# Side-chain swaps in a minibinder against a Bacillales DUF1292 protein

The surface this binder covers is a β-sheet face rich in aromatic residues and glycines, bordered by loops and acidic helices. It belongs to a DUF1292 domain-containing protein from Bacillales. The 92-residue minibinder lays its third helix across the sheet and pairs a short strand with the sheet's edge.

Target sequence: MIQVLEAGMEHNKEEGYVGRVAFQVENHKLPYEITLFSKSGRDWGYGLFFWKESGSEEQIEEVEELLEDNDELFELLVNAAKAKL

Starting binder: DRELLARLDEPLSDAEFEELLEQILQRVREKATRDAEEIPGVDGSSEMFQLFLEMVLEKIRENARQRFRRGTHPDLRRAFSLFKIYLGPESQ

Co-folded model of the target and the binder:
């Protein structure tokens, strides 16, 4: 289960999208932040970080794998950021 | 890059750490810029991509400084793989 804690996105018609989402994963030690970039809004560059403090390295690696393997999870985070446009 | 990362295993003054950190971050910037060209429509020189990249580098910098102050090893090996790409269905 993912709980969105904060989300934001900016859009420039000529330059694309930049966004961020802070989220908690159920039973994980500390929350994360994903940063997002896209020109089209369909293909994204992203980075996954601990939100404020470093938590479990094993757990963040699990989240990285989930994001790579689960389009629904990734798009949930993108949509949370887009909702703030 | 292995040589720069290995220097983090040595005792470092604050000034030595900051200098090394910036050298490593420059290498990460270069890699991320190359990798970003794989995203359809992205020009690595675009202003919005550069804004995004600076946000990513700052997160890495802050995390590394926090770990250095606590006496734990900075997590900079992973910095070279932190930027990832998601391709949507229509890009295939």

All structures and binding outcomes here are computed, and none has been measured. Each mutant is built on the running best, initially the starting binder, and compared with it. Swaps are always in the binder.

## E47M+M48N+Q66Y+K84I

In binder helix 3, Glu47 sits near target Glu15, Met48 rests against a patch including target Val18 and Phe37, and Gln66 grazes a loop. The binder's Lys84 pairs its backbone with target Tyr46 and forms a salt bridge to Glu68.

This mutant is predicted to bind far more weakly, and no reliable pose emerges. Losing the methionine's packing or the lysine's charge could be responsible, but the effects cannot be separated.

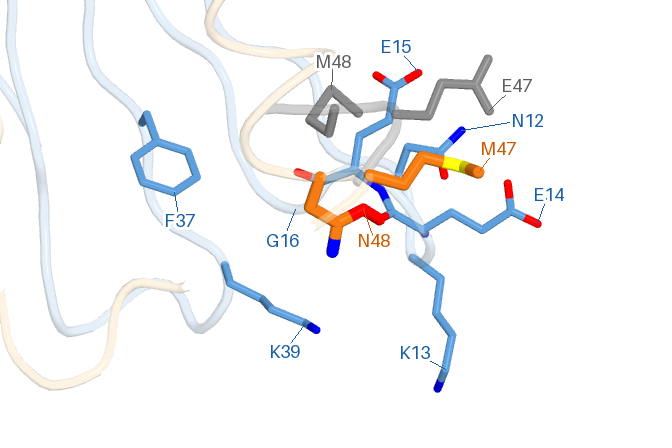
M48N and E47M near target Asn12, Glu15 and Phe37, with old side chains gray, new ones orange and target residues blue. Only one of the repeated predictions is pictured each time, with dashes for its possible hydrogen bonds; some don't hold up in repeat predictions, and the text doesn't count them.

## R78K

Arg78, in binder helix 4, forms salt bridges with target Glu57 and Glu64. With lysine there, the design is predicted to bind more weakly and cannot be placed with confidence. Since the charge is preserved, arginine's reach and broad guanidinium group probably matter.

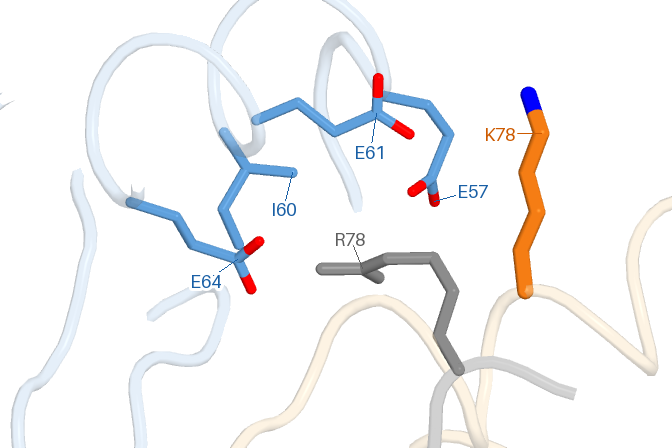
R78K laid onto the earlier design's pose, beside target Glu57, Ile60, Glu61 and Glu64.

## E47K+F52N+K84D+S91K

The binder's Phe52 sits over target Thr35, Leu36, Phe37 and Tyr46, and its Ser91 hydrogen-bonds to target Asp43. Binder Glu47 and Lys84 meet target Glu15 and Glu68, respectively.

Predicted binding is much weaker, with no dependable pose. Plausible causes include removing a ring from the sheet and pointing an aspartate at target Glu68, though neither is isolated here.

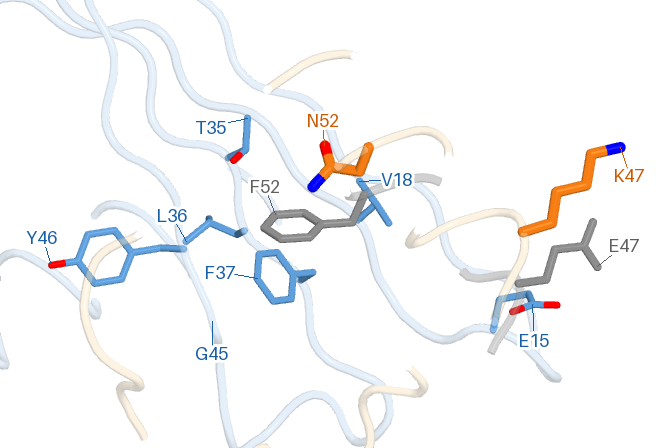
F52N and E47K with target Glu15, Thr35, Phe37 and Tyr46.

## Y86T

On the binder's strand, Tyr86 pairs its backbone with target Trp44, lies against Trp44, Tyr46, Asp71 and Phe74, and hydrogen-bonds to Glu75. The threonine mutant is predicted to bind more weakly.

Thr86 only skims the target, and the backbone pairing with target Tyr46 shifts from binder Lys84 to Leu82. A short side chain may be unable to hold the strand in register.

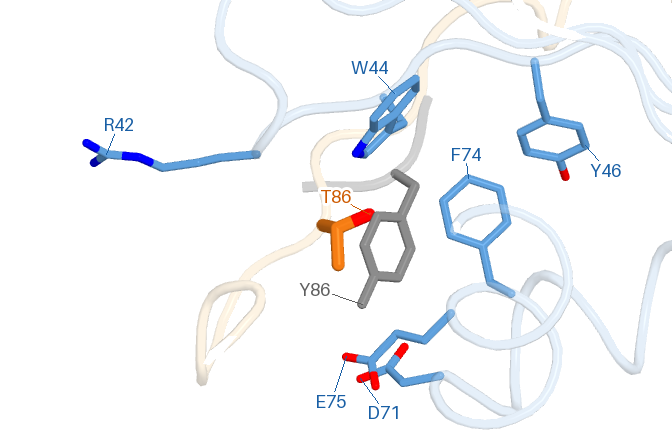
Y86T among target Trp44, Tyr46, Asp71, Phe74 and Glu75.

## F52D

This swap changes only the helix 3 ring that covers target Thr35, Leu36, Phe37 and Tyr46. The result is a large drop in predicted binding, and no trustworthy pose. Aspartate is small and costly to bury, so it is probably a poor substitute on this largely nonpolar patch.

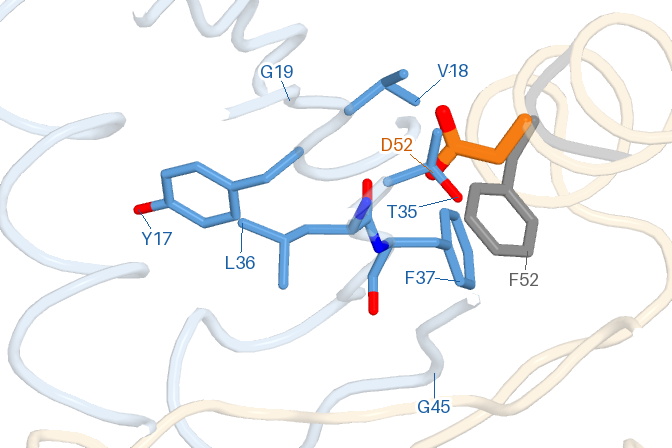
F52D laid onto the earlier design's pose, over target Val18, Thr35, Leu36 and Phe37.

## D75T

Asp75, in binder helix 4, presses against target Glu57, bringing like charges together. This mutant is predicted to bind far more tightly and becomes the running best.

Thr75 hardly reaches the glutamate, while binder Pro74 now rests on it and binder Arg67 gains contacts with target Ser54 and Gly55. The likely benefit is relief from repulsion, which would let the neighbors settle in.

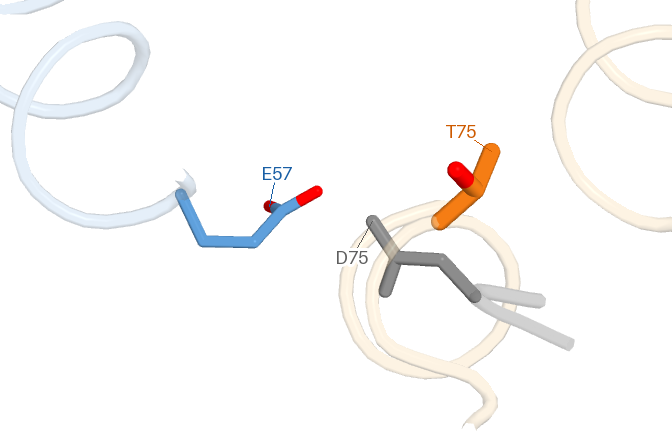
D75T beside target Glu57.

## R67E

Arg67, in binder helix 3, touches target Ser54, hydrogen-bonds to the Gly55 backbone and forms a salt bridge with Glu57. Reversing its charge gives tighter predicted binding, so R67E joins D75T in the running best.

Glu67 hydrogen-bonds to target Ser54. Binder Asn63, Arg70 and Arg78 gain hydrogen bonds to the target backbone at Phe50, Ser54 and Leu48, respectively, although Arg78 loses its bridge to Glu57. Charge alone would suggest the opposite outcome, so the gain may come from this local rearrangement.

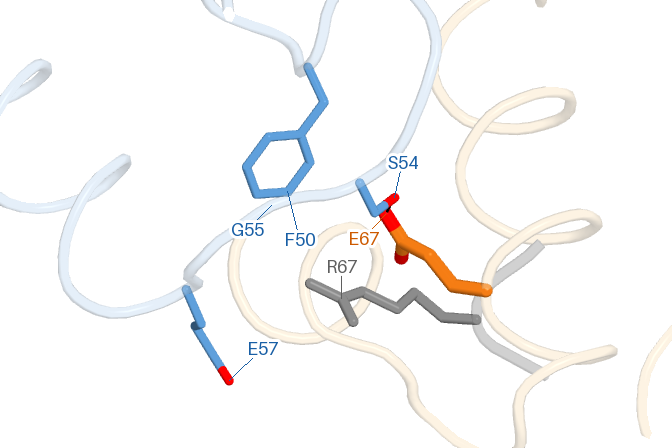
R67E with target Phe50, Ser54, Gly55 and Glu57.

## E47P

In the running best, Glu47 sits at the start of helix 3 without a lasting target contact. Predicted binding is about the same with proline, and the swap is not kept. Pro47 makes no stable contact either, and a helix's first turn generally tolerates proline.

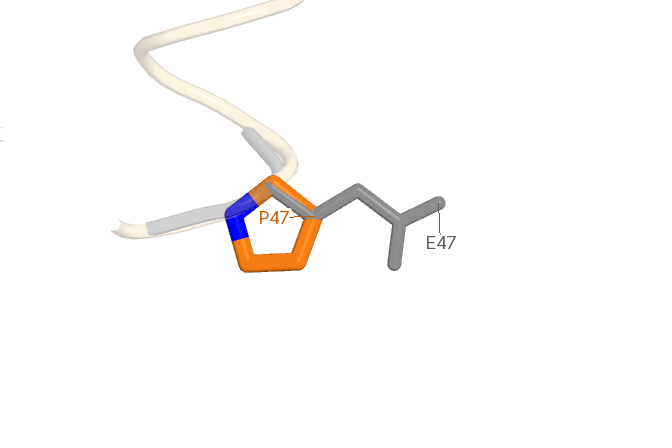
E47P, with no target residue near enough to be drawn.

## R70Y

Arg70, late in binder helix 3, hydrogen-bonds to the backbone of target Ser54. The tyrosine mutant is predicted to bind about as tightly, leaving the running best in place. Tyr70 finds no regular partner, and binder Asn63 loses its bond to target Phe50, which suggests that both bonds are dispensable.

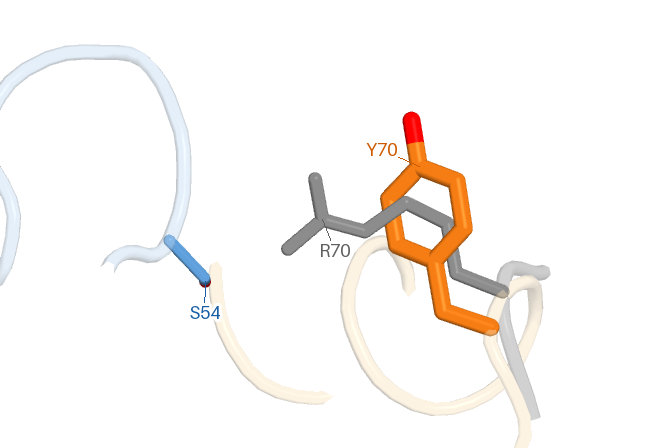
R70Y near target Ser54.

## L82M

From a binder loop, Leu82 leans on target Gly47 and Phe49. Methionine makes no real difference to predicted binding and is not adopted. It keeps the Phe49 contact, although binder Asn63 again loses its bond to target Phe50. One medium-sized nonpolar side chain seems to serve as well as the other.

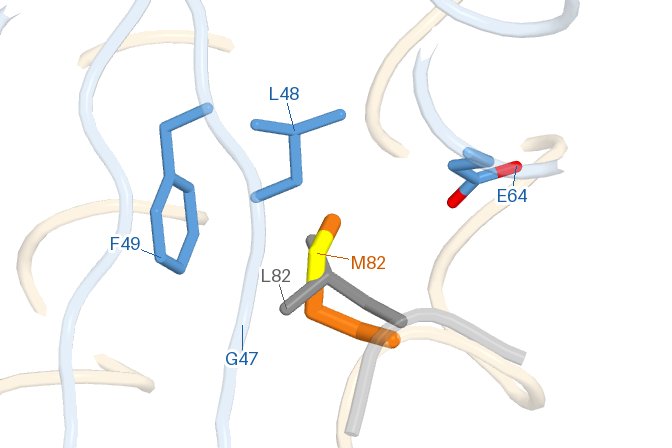
L82M beside target Gly47, Leu48 and Phe49.

## P40M+E47P+V56F+P74G

Pro40 in binder helix 2 touches target Asp43, Val56 in helix 3 touches target Phe49, and Pro74 in helix 4 touches target Glu57. Binder Glu47 has no steady partner. The combination is predicted to bind more tightly, and all four swaps enter the running best.

Met40 reaches target Phe37, Trp44 and Gly45, Pro47 meets target Glu15, and Phe56 covers target Gly47 and Phe49, while Gly74 only brushes target Glu57. Binder Leu51 and Phe52 also gain packing against target Val18 and Tyr46, respectively. Glycines leave room on a sheet, so larger side chains may fit better over them, but no single swap can take the credit.

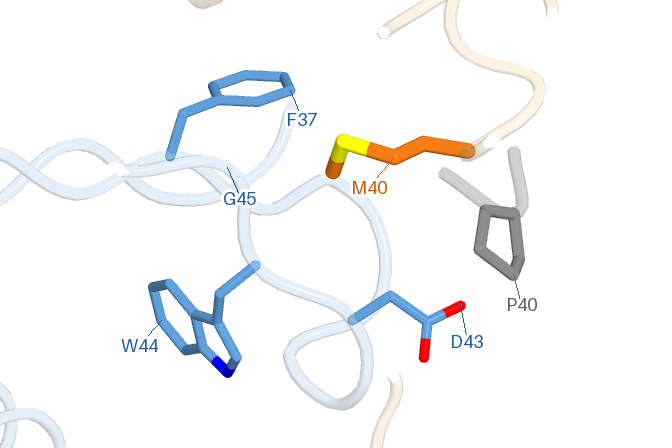
P40M with target Phe37, Asp43, Trp44 and Gly45.

## Q66I

Gln66, in binder helix 3, now lies against target Glu53 and hydrogen-bonds to Ser54. Predicted binding holds level with isoleucine, so the running best stands. Ile66 makes only glancing contact, but binder Arg70 gains a salt bridge to target Glu53, which may help offset the lost bonds.

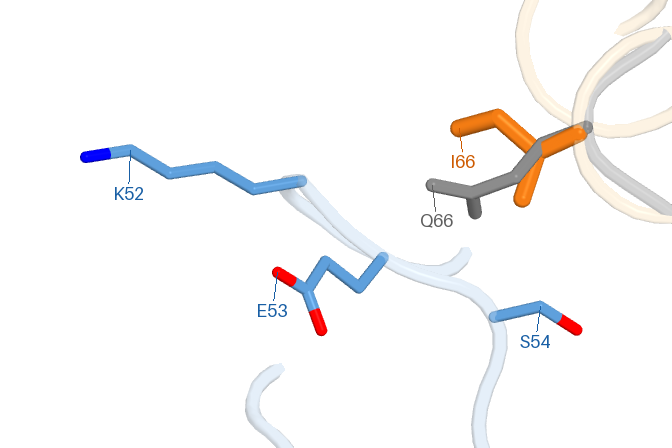
Q66I beside target Lys52, Glu53 and Ser54.

## M40D

The binder's Met40 lies across target Phe37, Trp44 and Gly45. With aspartate, the design is predicted to bind about equally well, and methionine stays. Asp40 merely grazes target Lys39, so the methionine's packing is probably not essential to the earlier combined gain.

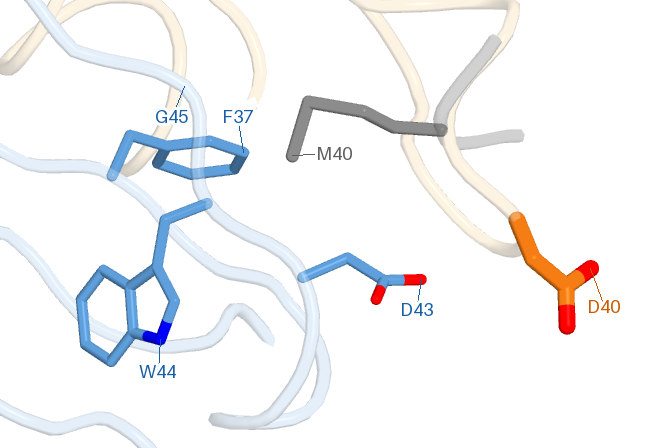
M40D near target Phe37, Asp43, Trp44 and Gly45.

## K59N

Lys59, in binder helix 3, forms a salt bridge with target Glu33, rests on Phe49 and hydrogen-bonds to the backbone of Phe50 and Trp51. Predicted binding is essentially unchanged, and lysine is retained. Asn59 keeps only the Phe49 contact. The lysine's polar bonds may do little more than repay the cost of shedding water.

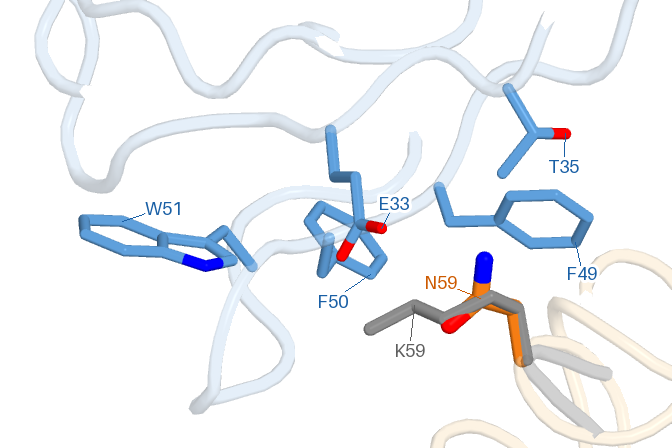
K59N with target Glu33, Phe49, Phe50 and Trp51.

## I85S

Ile85 lies in the binder's strand but only brushes target Trp44, Gly45 and Tyr46. The serine mutant ties with the running best in predicted binding and is set aside. Its contacts are just as light, and binder Lys84 loses some packing against target Glu68. The side chain at 85 appears to contribute little.

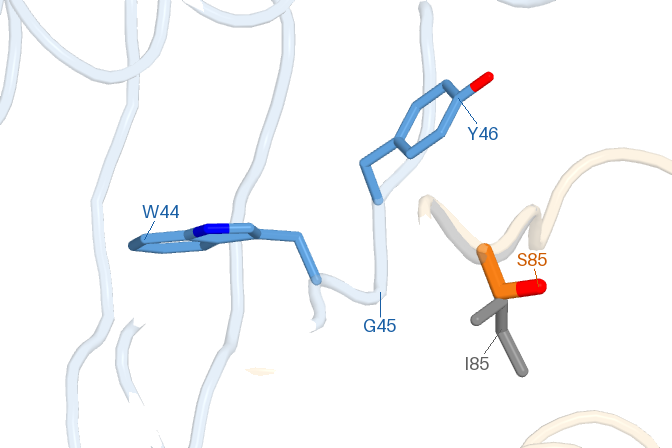
I85S alongside target Trp44, Gly45 and Tyr46.

## R70P

Binder Arg70 touches target Ser54 and bonds to its backbone. Proline is predicted to bind neither more tightly nor more weakly, and is not carried forward. Like tyrosine earlier, it makes no persistent contact, supporting the idea that this position is peripheral.

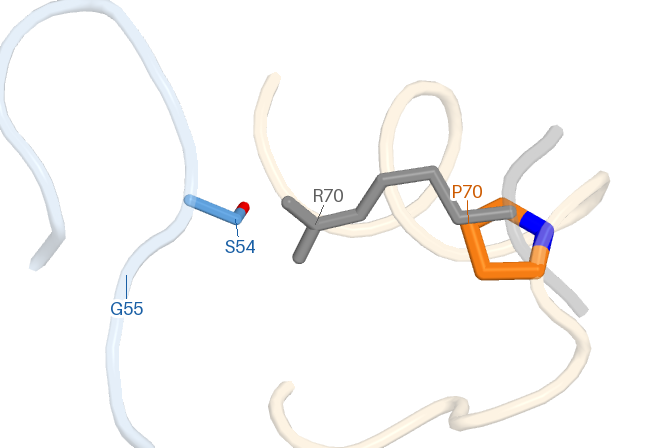
R70P near target Ser54 and Gly55.

## L51K

Leu51, in binder helix 3, sits against target Val18. Lysine leaves predicted binding much as it was, so leucine remains. Lys51 forms a salt bridge with target Glu10 instead, apparently an even trade for the nonpolar contact.

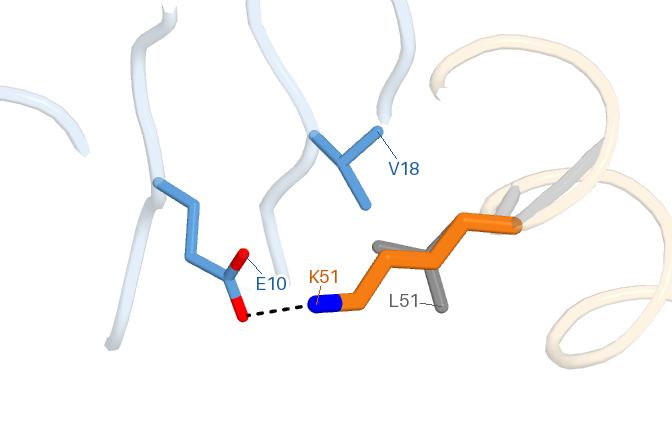
L51K with target Glu10 and Val18.

## Y86R

The binder's Tyr86 still lies among target Trp44, Tyr46, Asp71, Phe74 and Glu75. The arginine mutant is predicted to bind about as tightly, and tyrosine is kept.

Arg86 preserves the backbone pairing with target Trp44, touches Phe74, forms a salt bridge with Asp71 and hydrogen-bonds to the backbone of target Leu67 and Glu68. Set beside the threonine result, this suggests that the site needs a long side chain, perhaps with a polar tip, but not necessarily a ring.

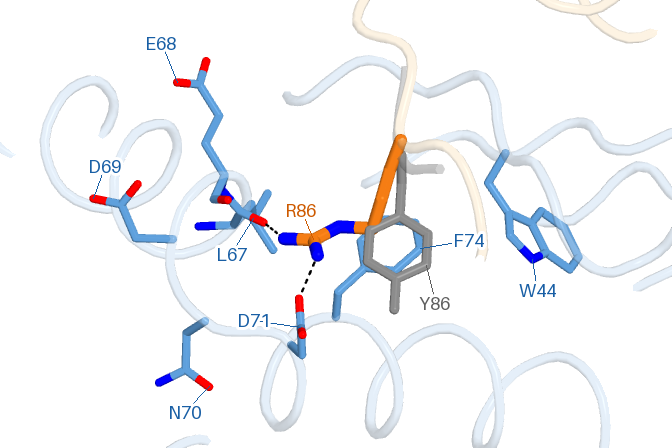
Y86R among target Trp44, Leu67, Glu68, Asp71 and Phe74.

## V42F+E67S+F83E+Y86F

In the binder's loops, Val42 touches target Phe37 and Phe83 covers target Gly45. Binder Glu67 hydrogen-bonds to target Ser54, and binder Tyr86 to target Glu75. Together the swaps are predicted to make binding far weaker, and none is kept.

Phe86 now lies on target Phe37, without the pairing to Trp44, which points to a displaced strand. Glu83 has no lasting contact, Ser67 scarcely reaches the target, and Phe42 spreads over target Phe37, Ser38 and Lys39. The charge at 83 or the missing hydroxyl at 86 could contribute, but neither is tested alone.

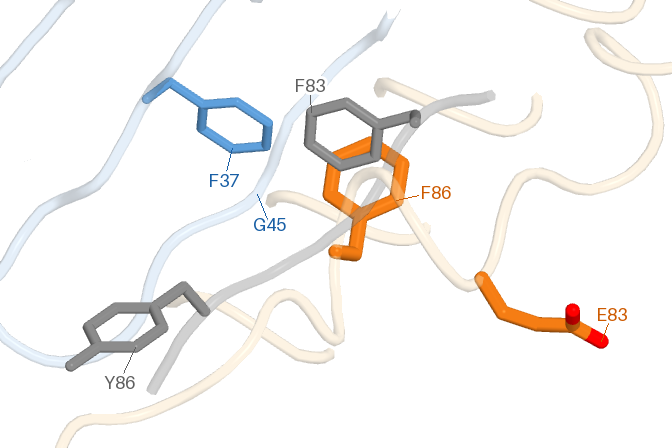
Y86F and F83E near target Phe37 and Gly45, with the old binder laid onto the new pose.

## The overall best design

The best design carries P40M+E47P+V56F+R67E+P74G+D75T. It is predicted to bind far more tightly than the starting binder, and its interface is modelled with confidence.

Final binder: DRELLARLDEPLSDAEFEELLEQILQRVREKATRDAEEIMGVDGSSPMFQLFLEMFLEKIRENARQEFRRGTHGTLRRAFSLFKIYLGPESQ

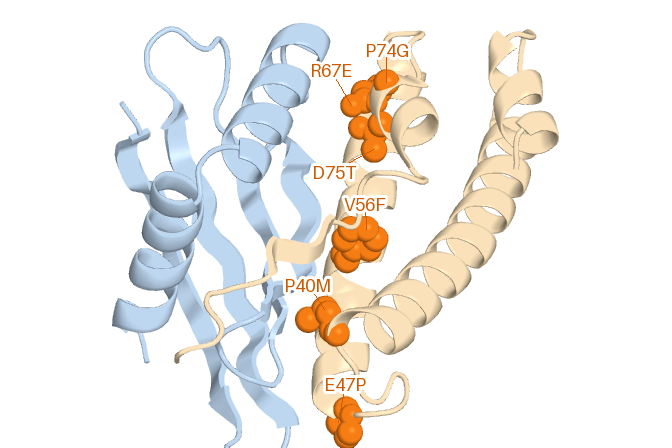
The whole final complex, with the target pale blue, the binder pale orange and side chains that differ from the start as orange spheres.

## What this target wants from a binder

The predictions favor nonpolar cover for the sheet. Binder Phe52, over target Thr35 to Phe37, has the clearest support. Binder Met48, Phe56 and Phe83 extend that cover, though their evidence comes only from combined swaps.

At the sheet's edge, they favor a strand paired through binder positions 84 and 86, with a long, polar-tipped tyrosine or arginine at 86. Facing the acidic helix, they favor arginine over lysine at binder position 78 and neutral threonine at 75. Glutamate does better than arginine at 67, beside target Ser54, so charge has to be judged site by site. Binder positions 40, 47, 51, 59, 66, 70, 82 and 85 tolerate the single swaps tried.

The choices to avoid, on these predictions, are aspartate in place of the ring at 52, an acid at 75 crowding target Glu57, and short replacements at 78 or 86.